# Nanobody substitutions against a Planctomycetota DnaK suppressor protein

A tyrosine in a loop between helices was the only aromatic residue at this site on the DnaK suppressor protein from Planctomycetota. Around it lay a mixture of charged, polar and aliphatic side chains.

Target sequence: MKNESLKKEELEQFRKELLALRERLSGNVRYLTQAALNQNEEGLAGRAGSSIHPAELGSDNYEQEFTLSLVENEKEVLERVDAALKAIEEGTYGKCEMCGQRIPKIRLKAIPYATTCVKCAEESERQASRSE

Starting nanobody sequence: QLQLVESGGGLVQAGGSMRLSCAASGSISGYIMGWHRQAPGKQRELVAAIVDGNPVYDDSVKGRFTISRDNTKNTVYLQMNSLKVEDTAVYYCARSPPYSLGADYWGQGTQVTVSS

Here is the predicted structure of the unmutated complex.
């Protein structure tokens, strides 16, 4: 059994996929950011025409926080897409940035912006979710 | 809190077929769903994933395994054909948000044993 490095054709396919994703995510971030800033004029939750009584604002703060969390999620993916594109240019795409091991090709097919192997990704998320 | 429950594993002869199921207690719509396996003495490895209805496979199982999902039943399937002894492993279902590099929920696993 042979550990496969990425062929030039495969790198070009991933690059094309990452560029398309970057375009879509940049548009999503702009849209969601604008909607969050204009919440009183237009709601992302589809609460069209809502005139909110002050006593009801508690639940509406939750909707703004939800919209902003969507923006943060999209920005995080976008940052990873940019890092992956840079890694393609530098010739390091497909290596885990934490442990240096090769990221399996199936993982890159599923998550082209993956910068870590699954083990290191789980370690990072376990640390980030500890004790709030 | 979401639960993922795998089923369908067991003993099968080489060349045989088996279908695994992963039932989720909540929505899987919008998530990356994956099947991982861990053979004795080896690290857990992703073998199949389905992203927005598009399946991807490890080269070692491509053409033999098929991943599918039924969002109305919150269930993911892995059809395994032409099984080989080297496919022997505990198979785990995992759910991953698109914005995360890791899974947020794992199943308990189901044993698949392929005998020669």
């Amino acid at each position: 059994m042979k550990n496969e490095s990425l062929k030039k054709e495969e790198l070009e396919q991933f690059r094309k996929e990452l560029l398309a994703l970057r375009e879509r995510l940049s548009g999503n971030v702009r849209y969601l950011t604008q909607a969050a800033l204009n919440q009183n004029e237009e709601g992302l939750a589809g609460r069209a025409g809502s005139s909110i009584h002050p006593a009801e604002l508690g639940s509406d703060n939750y909707e703004q926080e939800f919209t902003l969390s969507l923006v943060e999620n999209e920005k995080e993916v976008l940052e990873r897409v940019d890092a992956a594109l840079k890694a393609i240019e530098e010739g390091t795409y497909g290596k885990c940035e934490m442990c240096g091991q090769r990221i399996p090709k199936i993982r890159l097919k599923a998550i082209p912006y993956a910068t870590t192997c699954v083990k290191c990704a789980e370690e990072s998320e376990r640390q980030a979710s500890r004790s709030e | 809190q979401l639960q993922l429950v795998e089923s369908g594993g067991g003993l099968v002869q080489a060349g045989g077929s088996m279908r695994l199921s992963c039932a989720a207690s909540g929505s899987i719509s919008g998530y990356i769903m994956g099947w991982h396996r861990q053979a004795p003495g080896k690290q857990r490895e992703l073998v199949a994933a389905i992203v927005d209805g598009n399946p991807v496979y490890d080269d070692s199982v491509k053409g033999r395994f098929t991943i599918s999902r039924d969002n109305t039943k919150n269930t993911v399937y892995l059809q395994m054909n032409s099984l080989k002894v080297e496919d022997t492993a505990v198979y785990y279902c995992a759910r991953s948000p698109p914005y995360s590099l890791g899974a947020d929920y794992w199943g308990q696993g189901t044993q698949v044993t392929v005998s020669s």

All structures and effects on binding described here were computed, not measured. Each candidate was made from the running best and compared with it. Substitutions always refer to the binder, and numbering is sequential along each chain, with no antibody scheme applied.

## The three CDR loops

The first candidate was I32L/D58R. In CDR1, I32 rested against target I111, while D58 in CDR2 lay against target I106. Carrying this pair, the binder was predicted to attach far less firmly, and it could not be placed on the target with confidence. Arginine may have been unwelcome near target K105 and K109, which formed salt bridges with the binder's D59, but its effect could not be separated from that of I32L.

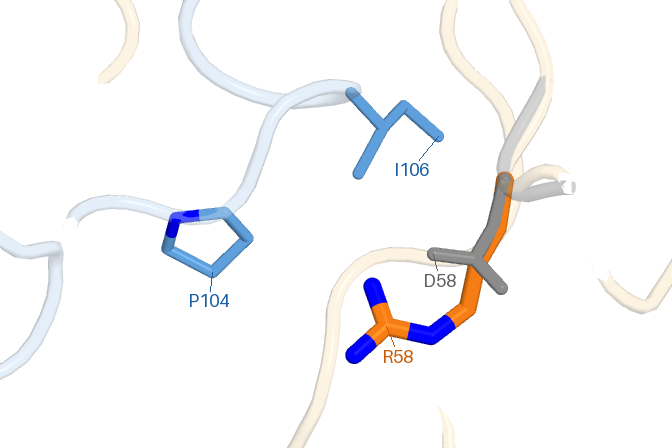
D58R laid onto the earlier pose near target P104 and I106, with the old side chain in gray, the new one in orange and target residues in blue. Dashes in these pictures mark polar contacts in a single prediction; a bond that most other predictions lack is treated as absent in the text.

D58F/Y99H changed the same aspartate along with Y99 in CDR3, which touched target N73 and made a backbone hydrogen bond to target R80. This variant was modelled as a much weaker binder than the running best. No reliable structure emerged to show whether losing the charge or shrinking the ring mattered more.

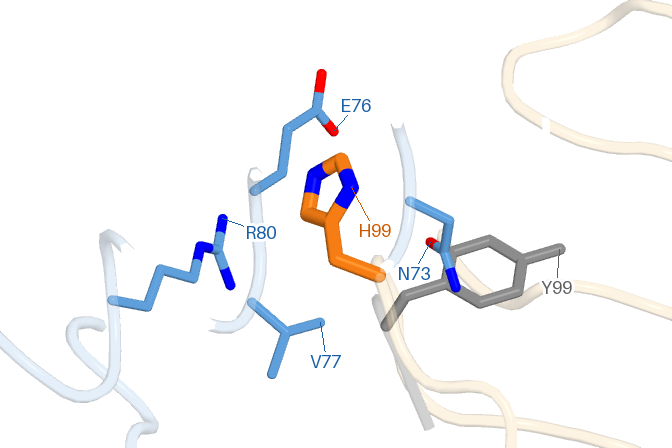
Y99H with target N73, E76, V77 and R80.

Y99P altered only the tyrosine that met target N73 and R80. Were the binder to take it on, the expected result would be a large loss of binding. The binding geometry became uncertain. Proline removes the aromatic ring and the backbone NH and restricts the chain, any of which could have unsettled CDR3.

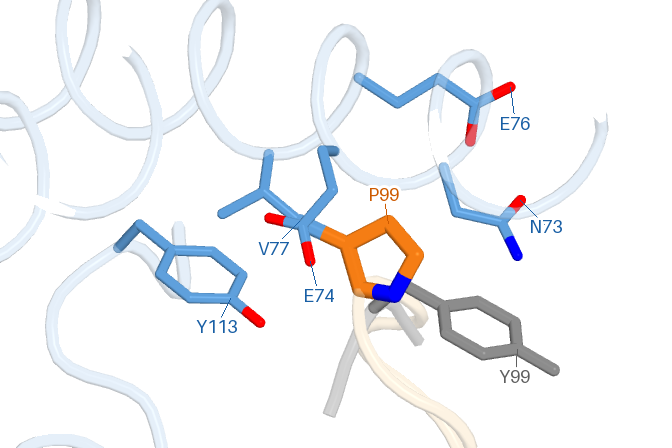
Y99P with target N73, E74, E76, V77 and Y113.

V51L/G102H enlarged V51 in CDR2, which sat against target A110, and G102 in CDR3, which only grazed target A121 and E125. Introducing both gave much looser predicted binding and no dependable placement. Crowding at either position was a plausible cause.

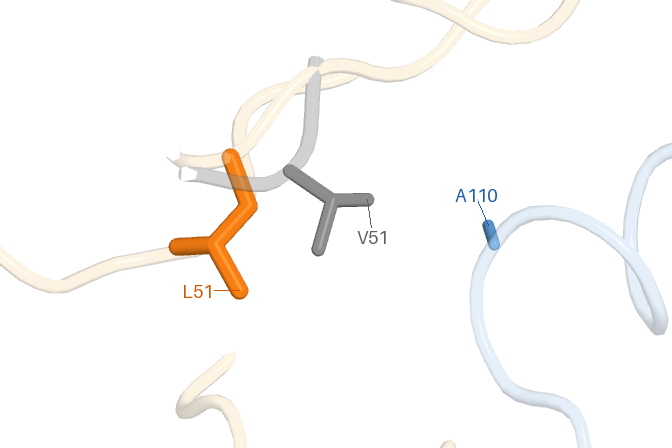
V51L laid onto the earlier pose beside target A110.

Y57W replaced a CDR2 tyrosine that made a backbone hydrogen bond to target K109. Computed binding after this substitution was better than that of the running best, and it was carried forward. Tryptophan kept the bond, and the neighbouring binder residue V56 gained contact with target I106. The larger ring may have helped indirectly by adjusting how CDR2 sat.

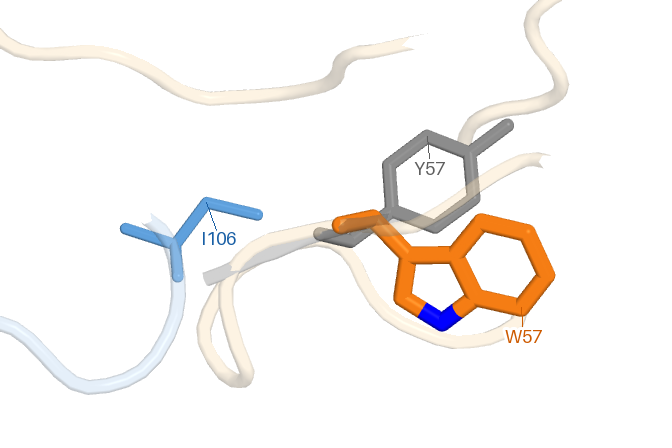
Y57W beside target I106.

## CDR3 position 101 and CDR2 position 58

L101F changed a leucine that nestled against target R80 and A114 and made a backbone hydrogen bond to target R107. With phenylalanine there, the binder was expected to hold the target far less firmly. No trustworthy complex was obtained, possibly because the rigid ring did not fit the space that leucine had filled.

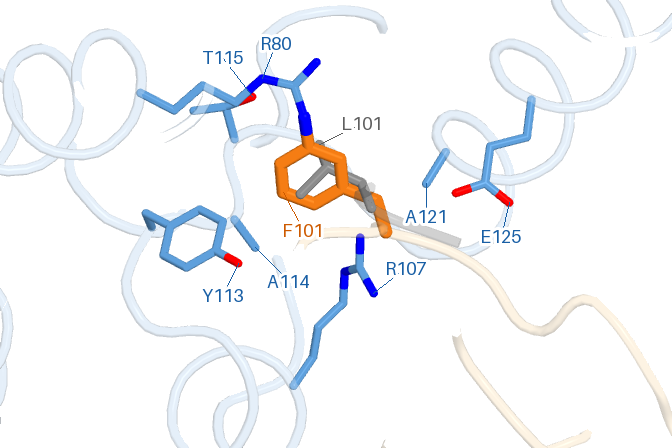
L101F among target R80, R107, Y113, A114, T115, A121 and E125.

L101I put an isomer in place of the same leucine, between target R80, R107 and A114. As a variant of the running best, it was a much weaker binder in the prediction. Isoleucine retained the contact with R80 and the backbone bond to R107 but no longer reached A114. Since the two side chains are the same size, the position appeared sensitive to where the chain branched.

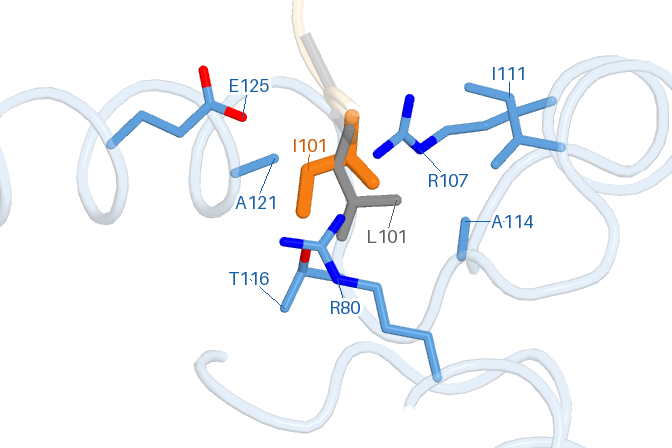
L101I among target R80, R107, I111, A114, T116, A121 and E125.

D58Y replaced the aspartate lying against target I106. The computed result was a large loss of binding, with no well-defined arrangement of the two chains. This showed that a change at position 58 alone could be costly. A small acidic residue probably suited the lysine-rich stretch around I106 better than a bulky neutral one.

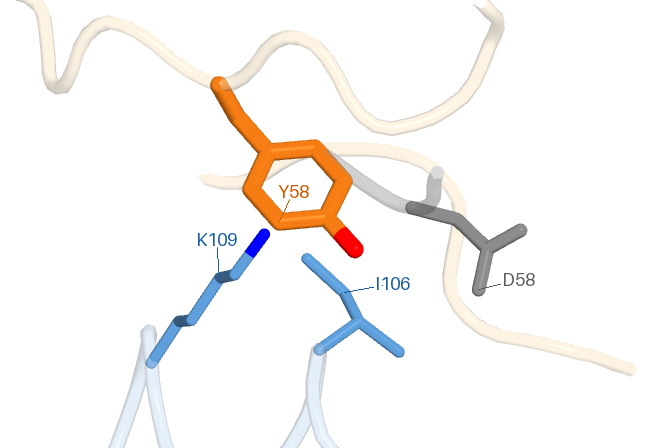
D58Y laid onto the earlier pose near target I106 and K109.

## The CDR3 flanks and the CDR2 edge

P98Y/G102A changed P98, which made a backbone hydrogen bond to target Y113, and G102, which now just brushed target E125. With both introduced, the prediction showed tighter binding, and this candidate became the running best. Y98 preserved the backbone bond, added a hydrogen bond to target E74 and leaned on target V77. A102 settled against target A121, E122 and E125. Both seemed to fill unused space, so neither could take sole credit.

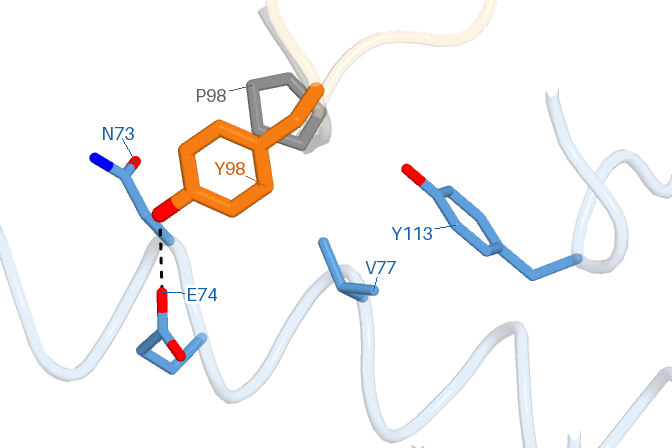
P98Y with target N73, E74, V77 and Y113.

W57L/A102R replaced the tryptophan bonded through the backbone to target K109 and the alanine facing target A121, E122 and E125. Modelled binding was worse than that of the running best. L57 kept the backbone bond, while R102 formed a salt bridge with E125 but lost contact with E122. The new charge pair apparently did not offset the cost of a long side chain at 102, the missing ring at 57, or both.

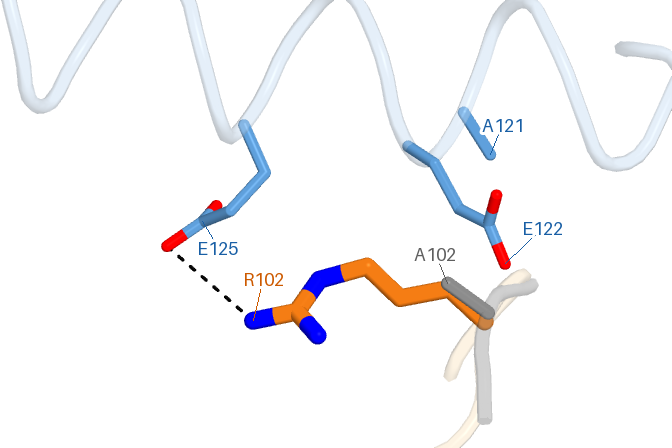
A102R facing target A121, E122 and E125.

Y98L/S100G removed the tyrosine that engaged target E74, V77 and Y113, and a serine in light contact with target R80, I111 and E125. Carrying these, the binder was predicted to attach much less firmly. L98 found no lasting contact, and G100 only skimmed target I111 and Y113. The binder's Y99 moved from target N73 to L25, V77 and Y113, and its I32 left target I111. This suggested that CDR3 had rearranged, whether from loss of the ring or from glycine's flexibility.

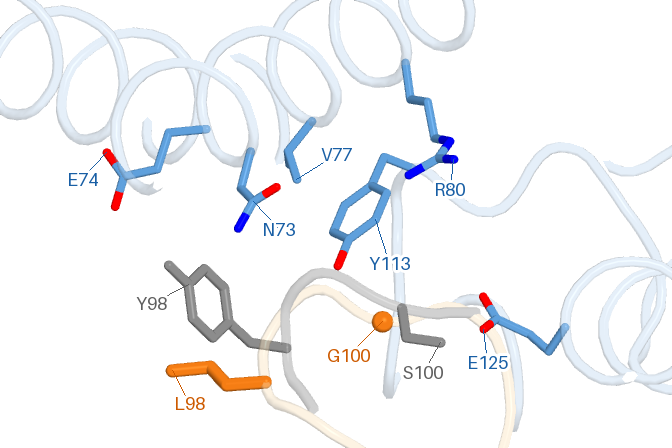
Y98L/S100G with target N73, E74, V77, R80, Y113 and E125.

V56T/Y99N put small polar residues in place of V56, which touched target I106, K109 and A110, and Y99, which rested on target N73. The variant was computed to be a weaker binder. N99 made hydrogen bonds to target N73 and E76, but T56 lost I106, and the binder's Y98 let go of target E74 and V77. The new bonds seemed worth less than the contacts given up.

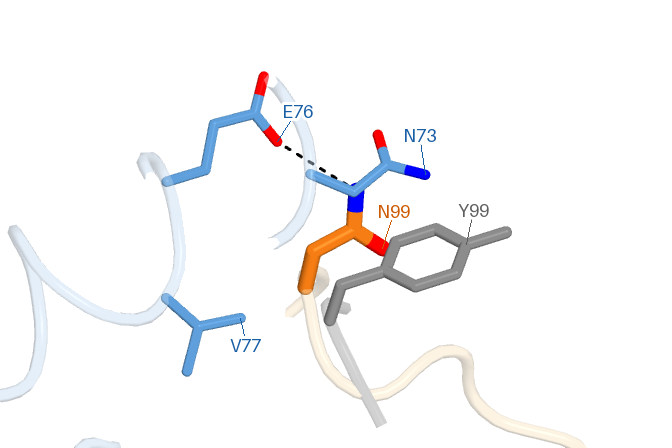
Y99N with target N73, E76 and V77.

W57F/D58K changed adjacent CDR2 residues, the first with a backbone bond to target K109 and the second against target I106. Taking on both was expected to bring a large loss of binding, and the binder's position could not be resolved. A positive charge near the target's lysines was a likely contributor, in line with the other candidates that lacked D58, although W57F was not tested alone.

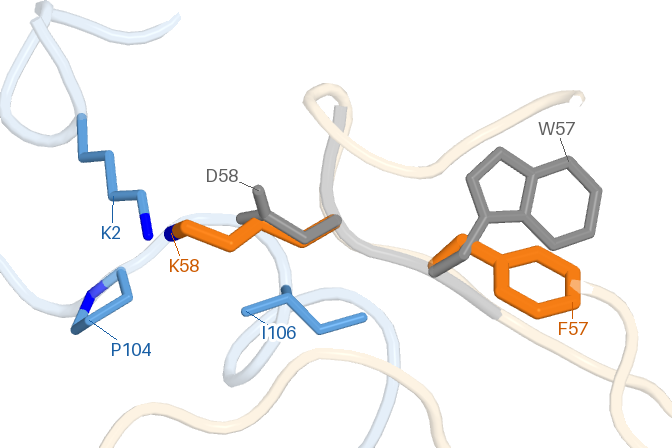
W57F/D58K laid onto the earlier pose near target K2, P104 and I106.

W57Y/A103P returned tyrosine to the position bonded to target K109 and replaced a CDR3 alanine that had no consistent target contact. Introducing the pair gave tighter predicted binding, and both substitutions were carried forward. Y57 kept the backbone bond, P103 lightly touched target V118 and E122, and the binder's framework residue W106 gained a hydrogen bond to E122. Proline may have steadied the end of CDR3. That reading fitted the earlier preference for tryptophan at 57, but no candidate isolated A103P.

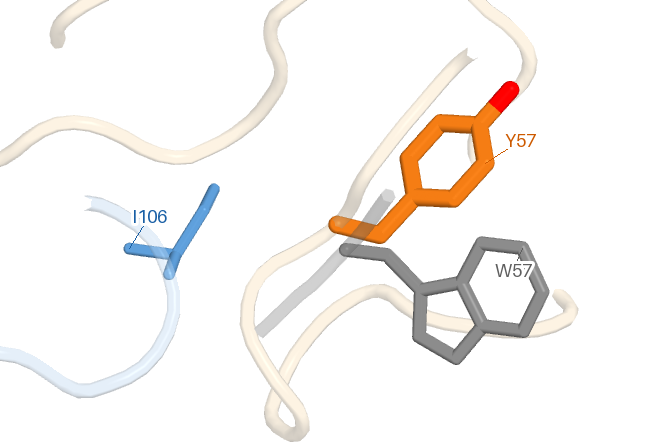
W57Y beside target I106.

## The central stretch of CDR3

Y98I/L101D replaced Y98, which contacted target E74, V77 and Y113, and L101, which lay against target R80, Y113 and A114 with a backbone bond to R107. Predicted binding afterwards was far worse than that of the running best. I98 kept only the backbone bond to Y113. D101 held its own backbone bond and added salt bridges to target R80 and R107 and a hydrogen bond to target T116. These may not have repaid the cost of stripping water from a carboxylate and losing packing at both positions.

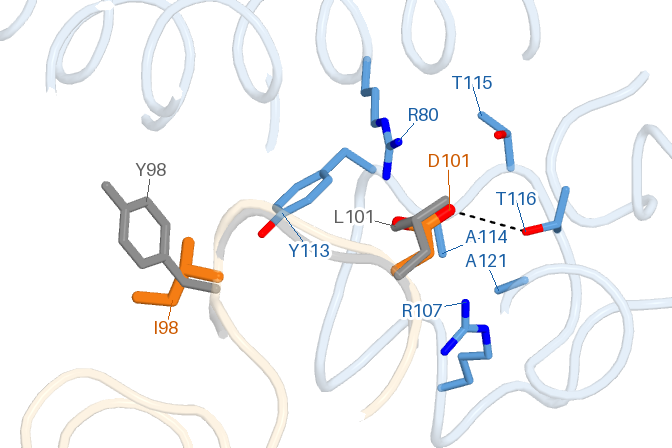
Y98I/L101D with target R80, R107, Y113, A114, T115 and T116.

A102N changed only the alanine resting on target A121 and E122. With asparagine, the binder was modelled as attaching less firmly. N102 made hydrogen bonds to target E125 and the backbone of A121, and the binder's V56, Y99 and L101 gained contacts with target I106, R80 and A121, respectively. However, its I32 lost target I111 and its W106 lost the bond to E122. The larger side chain may have nudged the binder into a less favorable seat.

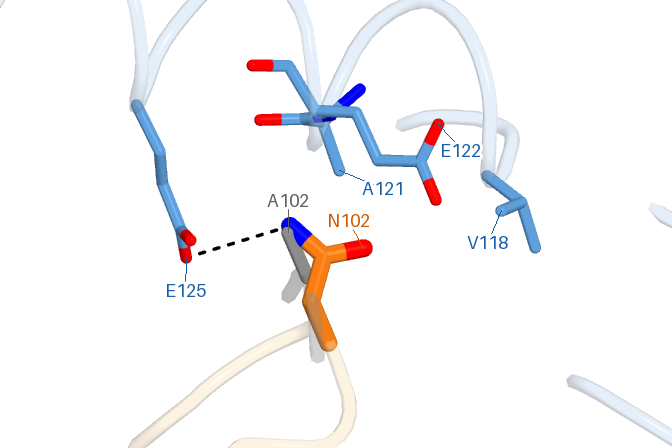
A102N with target V118, A121, E122 and E125.

Y98H/A102I exchanged the tyrosine at target E74, V77 and Y113 and the alanine at target A121 and E122. As a variant of the running best, it was predicted to be a far weaker binder. H98 made no stable contact, while I102 lay against A121, E122 and E125. The binder's S100 and L101 gained contacts with target R107, but its I32, D58 and L101 parted from target I111, I106 and R80, respectively. Either the smaller ring or the added bulk at 102 could have shifted the interface.

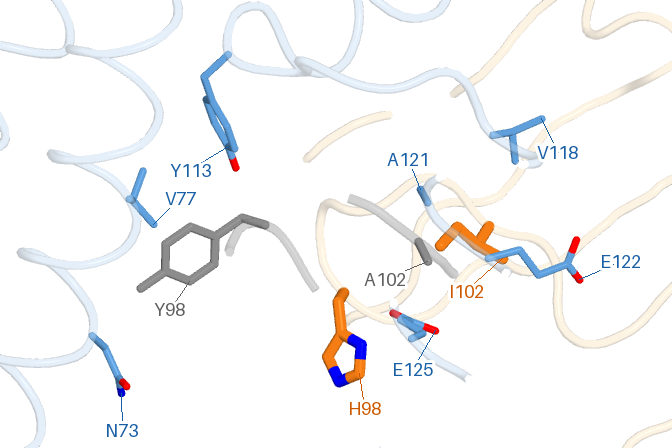
Y98H/A102I with target N73, V77, Y113, V118, A121, E122 and E125.

## The whole interface

The best design overall was the W57Y/A103P candidate, which differed from the start by P98Y/G102A/A103P. Its interface was modelled with confidence, and its predicted binding was far better than that of the starting nanobody.

Final sequence: QLQLVESGGGLVQAGGSMRLSCAASGSISGYIMGWHRQAPGKQRELVAAIVDGNPVYDDSVKGRFTISRDNTKNTVYLQMNSLKVEDTAVYYCARSPYYSLAPDYWGQGTQVTVSS

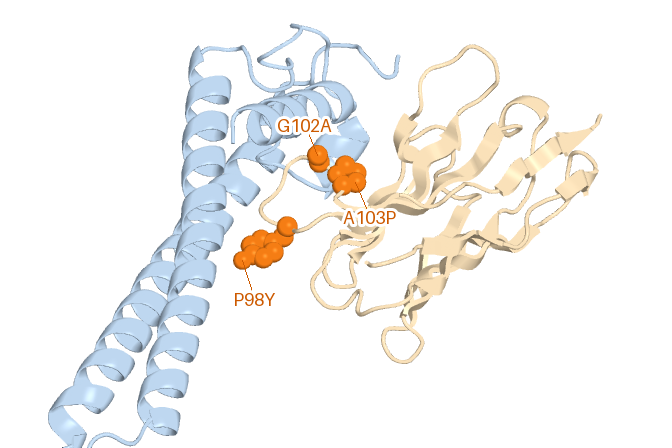
The final complex, with the target in pale blue, the binder in pale orange and side chains that differ from the start as orange spheres.

The predictions favored an interface carried largely by CDR3. They preferred leucine at 101 against target R80, Y113 and A114, and tyrosine at 98, whose ring and hydroxyl could reach target V77 and E74. Tyrosine also fared best at 99, beside target N73. Facing the target helix that bears A121, E122 and E125, the best design had a small alanine at 102 followed by proline, with hydrogen bonds from its S100 and W106.

On the CDR2 side, the favored designs kept valines at 51 and 56 against target A110, an aromatic residue at 57 and aspartate at 58 against target I106. The binder's D59 paired with target K105 and K109, and its I32 covered target I111.

The predictions argued against bulky or positive residues at 58, proline at 99, a different shape at 101 and side chains larger than alanine at 102, although several of these were seen only in paired substitutions. Extra hydrogen bonds and salt bridges did not improve predicted binding when they came at the expense of existing packing.